# Side-chain swaps in an antibody Fv against a utrophin-like protein

The antibody Fv covered a surface formed by two loop segments and the adjoining helices of its target, an ecdysozoan utrophin-like protein or one domain of it. All structures and effects on binding were computed, and none was measured.

Target sequence: QQVDGPSATTLKYQRQKDERVDVQKKTFAKWINSQLEKVTEAPISDLFTDLQDGQKLLVLLEMLCGEKVKPERGKMRVHYLNNVNKALQILEKNNVKLVNISNNDIVDGSPKLTLGLVWSIILHWQVKDVMKDMVSVDNDNNY

Starting Fv: VH: EVQLQQSGTVLARPGTSVKMSCKASGYTFTKYFIHWVKQRPGQGLEWIGSIYPGDGGTNYKQKFKGKAKLTAVTSASTAYMEVNSLTNEDSAVYYCTRLDSYSGFDYWGQGTLVTVSA VL: DIQMTQTTSSLSASLGDRVTIGCRASQDVRMRLNWYQQKPDGAVRLLIYYEDDLQSGVPSRFSGSGSGTHFSLTISNLEQEDIGTYFCHQSLTKPQTFGSGTKLEIK

The two are predicted to dock like this:
């Protein structure tokens, strides 16, 4: 009757998609760890699980923008939600626009939304650094 | 319960080396830094360096680079410190301790006494 | 490097007293300021972390406070078991650094 199983083309798409997510996950973790190593903070190994309690996000944002925020150290979901909410508030304060990303999404370890959040952070601060360098070069050529 | 159990007292001659151990239990060894702290008799606490057993990464205070070597064996949940070219200045108690990112050094080993005598 | 300064090297007090031990950092430590007790037998334990948070299992008579680069450890209602040496510590940057310690004795 029914012959189940995805086609070879469908399996190829799924494999290529999984490989891209895995590359993004590792690349983003490496970038985060380059910021965390500037202070005495343990690195992350799994982006989707290691950001759930919000504590690494708060350290990261402190390094990027200087906002001092005391994290909640409790191990209950409410503590994680509060920490991530604090991180989202810092991002809003810094004009990082986040569409359809909530603290629940990060605490739940959503791959898509966690990647989206981290990408928005990288883009904002790396683009800001490039624009800052371009302004400095223009100023140096100010004759 | 988190515990850090250190190896016993060492009596050593100048110019030799000592390797001491710090066995961790009660937590995921690869998820926390292990730091080492020196205390000479009647003196305060001095940071030596750290190791992250998850990736083997190390950091040393400048004066201990080349003097101390930090390693970890994850299968045994044990961190090690080797101190080489011993002199009287190396006579101290050496502590291992765990760093939790917002809690500082939350658990300490009992210390390993190293005495270097001519 | 961040220098940690404890100007009082020793302190003598009576049972039941309120004792305050000070610590200064040479620059902002972003609340990564911790306090440790070393008992006379050498055992070290964490008392206060993140400037003013009490470690689990530590009596509530211990408290921490700070402002900028000035920090204090307070022991209310001093007890015999509080004999020891107290160290402040910054855990923000490498090399990590400690104050020189304040030895507390009971009269």
């Amino acid at each position: 009757q029914q012959v189940d199983g995805p086609s070879a083309t469908t399996l190829k798409y799924q494999r290529q998609k999984d490989e891209r997510v895995d590359v993004q996950k590792k690349t983003f973790a490496k970038w985060i760890n380059s910021q965390l190593e500037k202070v005495t903070e343990a690195p992350i190994s799994d982006l989707f699980t290691d950001l759930q309690d919000g504590q690494k996000l708060l350290v990261l944002l402190e390094m990027l923008c200087g906002e001092k925020v005391k994290p909640e150290r409790g191990k209950m979901r409410v503590h994680y939600l509060n920490n991530v909410n604090k991180a989202l508030q810092i991002l809003e304060k810094n004009n990082v626009k986040l569409v359809n990303i909530s603290n629940n999404d990060i605490v739940d370890g959503s791959p898509k939304l966690t990647l989206g959040l981290v990408w928005s952070i990288i883009l904002h601060w790396q683009v800001k650094d490039v624009m800052k360098d371009m302004v400095s070069v223009d100023n140096d050529n100010n004759y | 319960e988190v515990q850090l159990q250190q190896s016993g007292t060492v009596l050593a001659r100048p110019g030799t080396s000592v390797k001491m151990s710090c066995k961790a239990s009660g937590y995921t060894f690869t998820k926390y830094f292990i730091h080492w702290v020196k205390q000479r008799p009647g003196q305060g606490l001095e940071w030596i360096g750290s190791i992250y057993p998850g990736d083997g990464g190390t950091n040393y205070k400048q004066k201990f680079k080349g003097k101390a070597k930090l390693t970890a064996v994850t299968s045994a949940s044990t961190a090690y410190m080797e101190v080489n070219s011993l002199t009287n200045e190396d006579s101290a108690v050496y502590y291992c301790t765990r760093l939790d990112s917002y809690s500082g050094f939350d658990y300490w080993g009992q210390g390993t006494l190293v005495t270097v005598s001519a | 490097d961040i220098q940690m300064t404890q100007t009082t090297s020793s302190l003598s007090a009576s049972l039941g007293d309120r004792v305050t031990i000070g610590c200064r950092a040479s620059q902002d430590v972003r609340m990564r300021l911790n306090w440790y007790q070393q008992k006379p037998d050498g055992a070290v334990r964490l008392l206060i972390y993140y400037e003013d948070d009490l470690q689990s299992g530590v009596p509530s008579r211990f408290s921490g406070s700070g402002s900028g680069t000035h920090f204090s450890l307070t022991i209310s209602n001093l007890e015999q078991e509080d004999i020891g040496t107290y160290f402040c510590h910054q855990s923000l940057t490498k090399p990590q650094t400690f104050g020189s310690g304040t030895k507390l004795e009971i009269k």

Binder residues are marked HC (heavy chain) or LC (light chain) and numbered sequentially along each chain; unmarked residues belong to the target. The site took in the Val39–Pro43 loop, helical Glu62, and a basic loop bearing Lys68, Lys70 and Arg73. Each variant was compared with the parent sequence, the best design up to that point.

## Variant 1: HC Y52Q and LC L92I

Swapping in HC Y52Q and LC L92I was expected to reduce affinity. In CDR-H2, HC Tyr52 had rested on Ala42 and Pro43, whereas glutamine only grazed Pro43. In CDR-L3, LC Ile92 still lay against Val39 but lost part of the hydrogen bonding to Thr40. Either loss could have contributed.

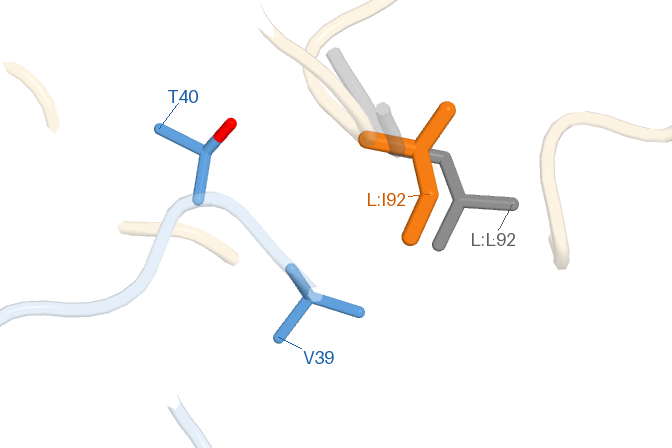
LC L92I is shown near Val39 and Thr40, with the old side chain gray, the new one orange and target residues blue. Dashes in these pictures mark polar contacts in a single prediction; only those that persist from model to model count as bonds in the text.

## Variant 2: LC R30E and LC R32K

A large reduction in affinity was predicted for LC R30E with LC R32K. Both CDR-L1 arginines had formed salt bridges with Glu62, and LC Arg30 had also hydrogen-bonded to its backbone. The variant could not be placed reliably on the target. Repulsion between LC Glu30 and Glu62 was a plausible cause, although lysine may also have substituted poorly.

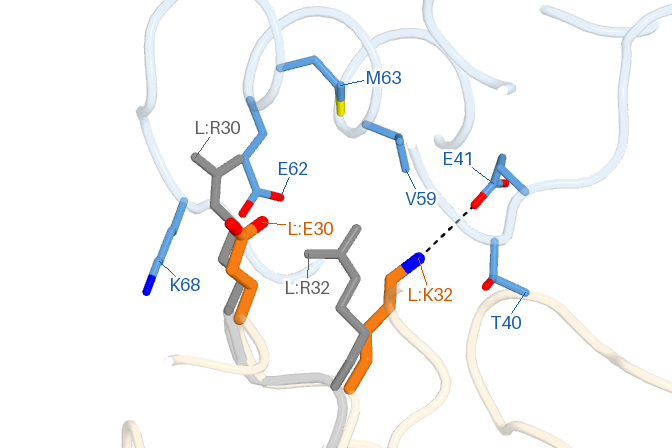
LC R30E and LC R32K are shown with target residues including Glu62, Met63 and Lys68.

## Variant 3: LC R32L and LC Q96S

LC R32L with LC Q96S was expected to reduce affinity sharply. No dependable binding mode emerged. Leucine could not replace the salt bridge from LC Arg32 to Glu62, while LC Gln96 in CDR-L3 had only brushed Thr40. The lost charge was the likelier explanation, but it was not tested alone.

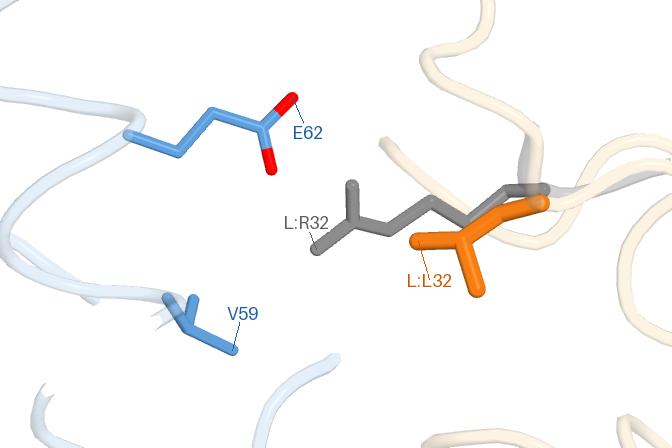
LC R32L is shown beside Val59 and Glu62.

## Variant 4: HC Y52W and LC D28E

Predicted affinity fell with HC Y52W and LC D28E. HC Trp52 still covered Ala42 and Pro43, and LC Glu28 in CDR-L1 preserved the salt bridge to Lys68. A hydrogen bond from the LC Leu92 backbone to Thr40 disappeared, but the contacts otherwise offered little explanation.

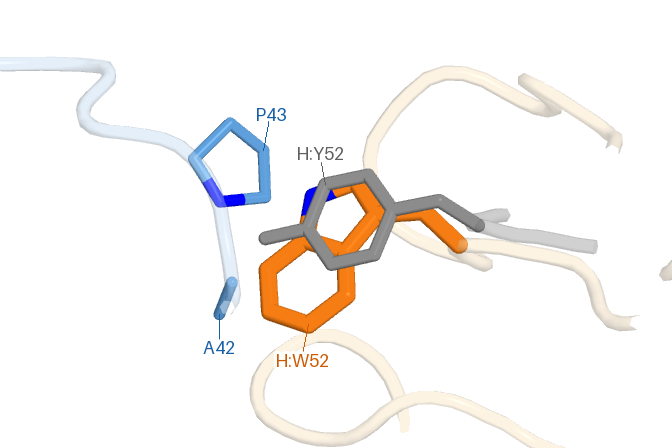
HC Y52W is shown beside Ala42 and Pro43.

## Variant 5: LC R30E and LC Y50D

Together, LC R30E and LC Y50D were expected to reduce affinity greatly. The model again found no convincing placement. Besides reversing the charge facing Glu62, the variant removed the CDR-L2 ring of LC Tyr50, which had lain against Lys70 and Pro71. A small carboxylate would probably cover those side chains poorly, despite complementing the lysine's charge.

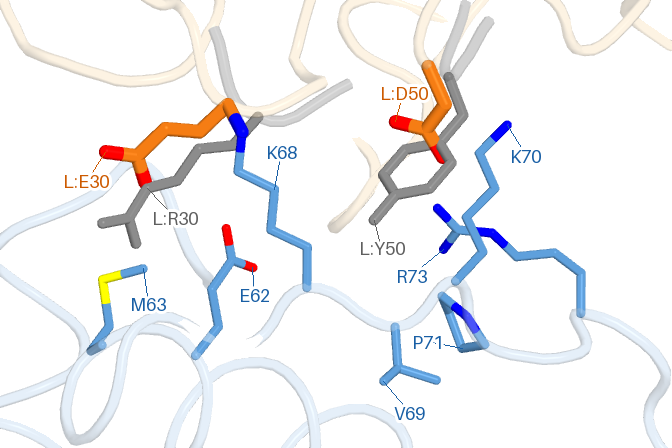
LC R30E and LC Y50D are shown with target residues including Glu62, Lys70 and Pro71.

## Variant 6: HC L99F and HC S103E

The CDR-H3 swaps HC L99F and HC S103E were expected to enhance affinity. The old side chains had scarcely reached the target. HC Phe99 now packed against Thr40, and HC Glu103 joined HC Asp100 in pairing with Arg73. HC Ser101 also settled against Glu41. These gains apparently outweighed a lost backbone hydrogen bond between LC Leu92 and Thr40, and both swaps entered the parent sequence.

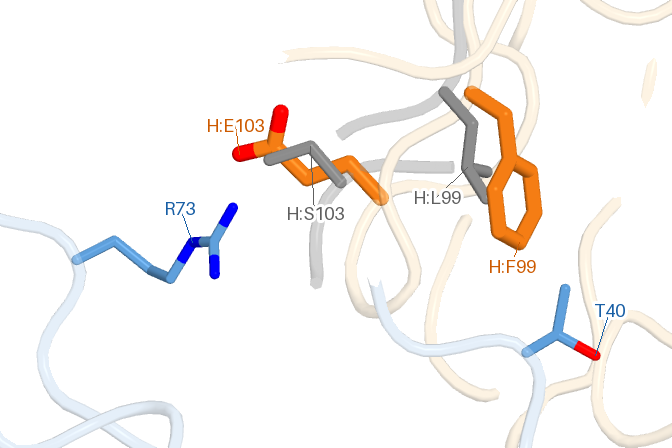
HC S103E and HC L99F are shown with Arg73 and Thr40.

## Variant 7: LC K94Y

On its own, LC K94Y enhanced predicted affinity. In the parent sequence, LC Lys94 of CDR-L3 had only skimmed Glu37 and Thr40. Tyrosine packed against Thr40, suggesting that a broad ring suited this spot better than a flexible, charged chain. The LC Ser91 backbone gained a hydrogen bond to Thr40, and HC Phe33 traded contact with Pro43 for Glu41. The swap was retained.

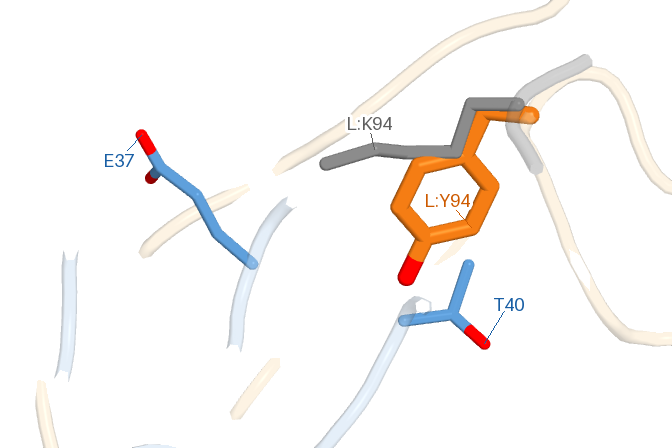
LC K94Y is shown near Glu37 and Thr40.

## Variant 8: HC F99L and HC E103S

The reversions HC F99L and HC E103S were expected to reduce affinity. HC Ser103 gave up the salt bridge to Arg73, and HC Phe33 lost its packing against Glu41. Either residue at HC position 99 made only marginal contact with Thr40 here, which pointed tentatively to the lost charge. New hydrogen bonds from LC Leu92 and LC Gln96 to Thr40 evidently did not compensate.

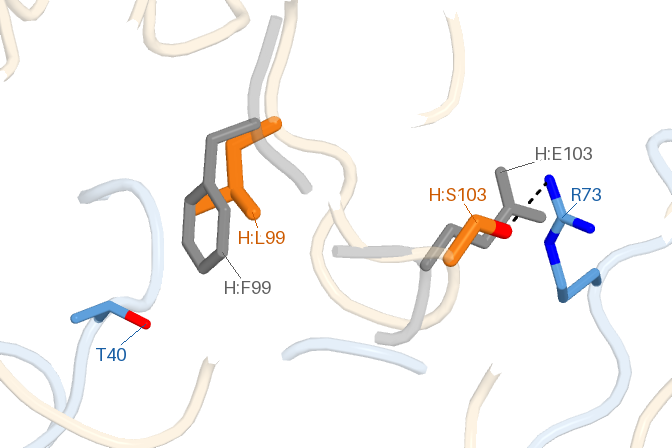
HC E103S and HC F99L are shown with Arg73 and Thr40.

## Variant 9: HC K31R and LC T93I

Affinity was expected to remain essentially unchanged with HC K31R and LC T93I. In CDR-H1, HC Arg31 formed a salt bridge with Asp50, which lysine had hardly reached. LC Ile93 in CDR-L3, like threonine, stayed at the fringe of Lys38 and Thr40. The added ion pair brought no evident net benefit, and neither swap was kept.

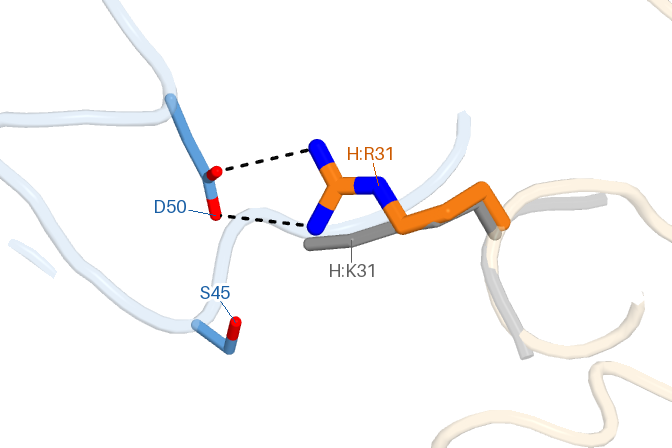
HC K31R is shown near Ser45 and Asp50.

## Variant 10: LC M31G and LC T93I

Combining LC M31G with LC T93I was expected to enhance affinity. This time LC Ile93 packed against Val39, a good hydrophobic match. LC Gly31 in CDR-L1, like methionine, had little target contact, but its neighborhood rearranged. Lys68 exchanged LC Asp28 for LC Glu51 as its salt-bridge partner and lay against LC Tyr50. Lys70 lost its pairing with LC Asp52 and gained packing from HC Tyr102.

Since LC T93I had brought no net gain in variant 9, glycine may have allowed a closer fit, although it was never tested alone. Both swaps were carried forward.

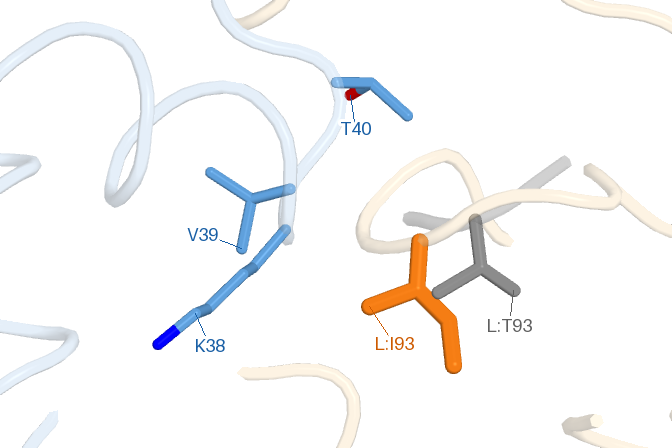
LC T93I is shown with Lys38, Val39 and Thr40.

## Variant 11: HC F33T and HC Y52F

HC F33T with HC Y52F left predicted affinity about the same. HC Phe52 preserved the packing on Ala42 and Pro43, suggesting that the hydroxyl was dispensable. In CDR-H1, HC Thr33 largely relinquished the ring's contacts with Glu41 and Ala42, at no apparent net cost. The parent sequence was unchanged.

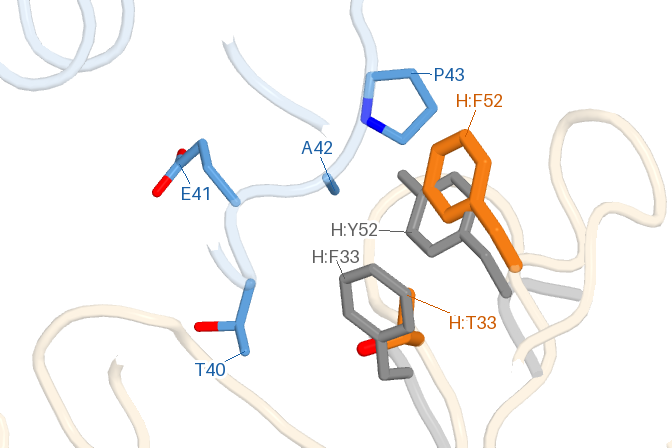
HC Y52F and HC F33T are shown along the loop from Thr40 to Pro43.

## Variant 12: HC Y102D and LC R30D

Introducing HC Y102D and LC R30D was expected to cause a steep reduction in affinity. The modelled complex became unreliable. HC Tyr102 in CDR-H3 had spanned Lys70, Pro71 and Arg73, and LC Arg30 had paired with Glu62 while lying against Lys68. The aspartates presumably sacrificed that packing and again set like charges together at Glu62.

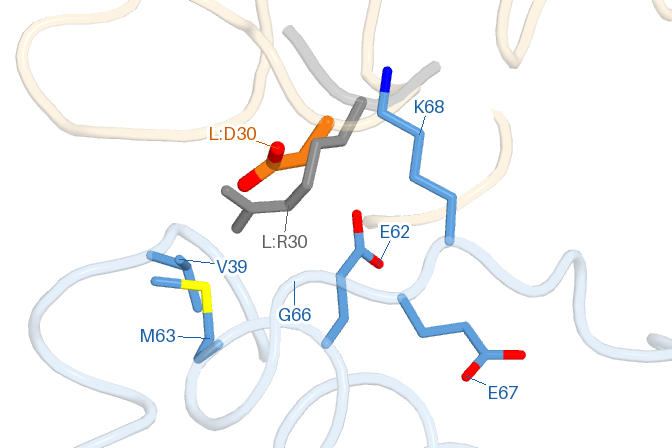
LC R30D is shown with target residues including Glu62 and Lys68.

## Variant 13: HC S101K and HC Y102S

Affinity was predicted to drop substantially with HC S101K and HC Y102S. HC Lys101 still touched Glu41 but hydrogen-bonded to Gln55 instead. HC Ser102 retained contact with Arg73 while losing Lys70 and Pro71, and the salt bridge from HC Asp100 to Arg73 vanished. The missing ring may have loosened CDR-H3, though the lysine could have shared responsibility.

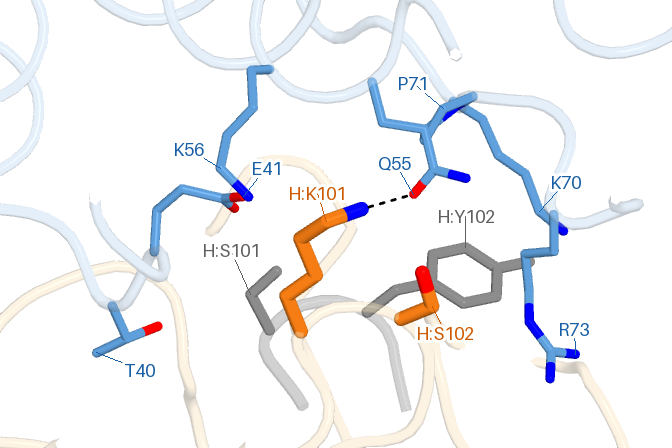
HC S101K and HC Y102S are shown with target residues including Glu41, Gln55, Lys70, Pro71 and Arg73.

## Variant 14: HC E103S and LC E51T

The pair HC E103S and LC E51T was expected to reduce affinity markedly. Neither new residue held a stable target contact. LC Glu51 in CDR-L2 had paired with Lys68, whereas HC Glu103 had by then only brushed Arg73. Removing both acids probably weakened attraction to the basic loop, even though LC Asp52 regained its salt bridge to Lys70.

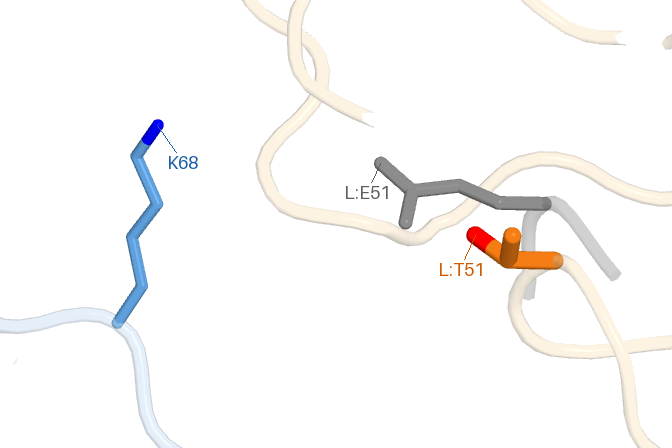
LC E51T is shown beside Lys68.

## The resulting design and the target's preferences

Variant 10 was the best overall, carrying HC L99F, HC S103E, LC M31G, LC T93I and LC K94Y. Its interface was modelled with confidence, and its expected affinity was far higher than that of the starting Fv.

Final Fv: VH: EVQLQQSGTVLARPGTSVKMSCKASGYTFTKYFIHWVKQRPGQGLEWIGSIYPGDGGTNYKQKFKGKAKLTAVTSASTAYMEVNSLTNEDSAVYYCTRFDSYEGFDYWGQGTLVTVSA VL: DIQMTQTTSSLSASLGDRVTIGCRASQDVRGRLNWYQQKPDGAVRLLIYYEDDLQSGVPSRFSGSGSGTHFSLTISNLEQEDIGTYFCHQSLIYPQTFGSGTKLEIK

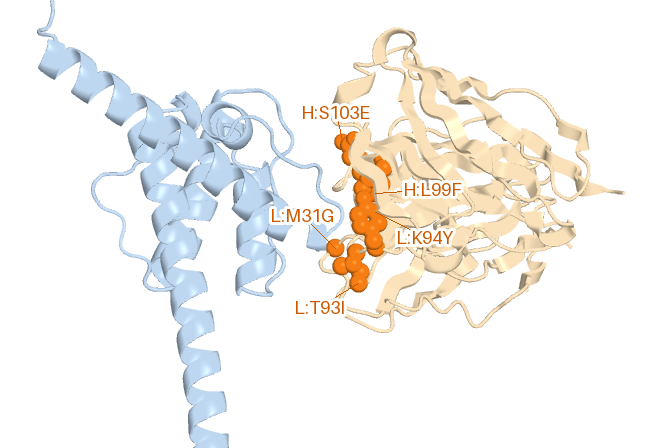
The final complex is shown with the target pale blue, the binder pale orange and side chains that differ from the start as orange spheres.

The predictions favored arginines at LC positions 30 and 32 facing Glu62, and acids at LC 51, LC 53, HC 100 and HC 103 facing Lys68, Lys70 and Arg73. That basic loop also appeared to need the rings of LC Tyr50 and HC Tyr102. On the other loop, the favored arrangement placed LC Tyr94 and HC Phe99 against Thr40, HC Ser101 at Glu41, and tyrosine or phenylalanine at HC 52 over Ala42 and Pro43. LC Ile93 against Val39 was favored in combination with LC Gly31.

Although most swaps were assessed only in pairs, the predictions argued against acids at LC 30, loss of arginine at LC 32, removal of the acids facing the basic loop, and small polar replacements for the tyrosines that covered it.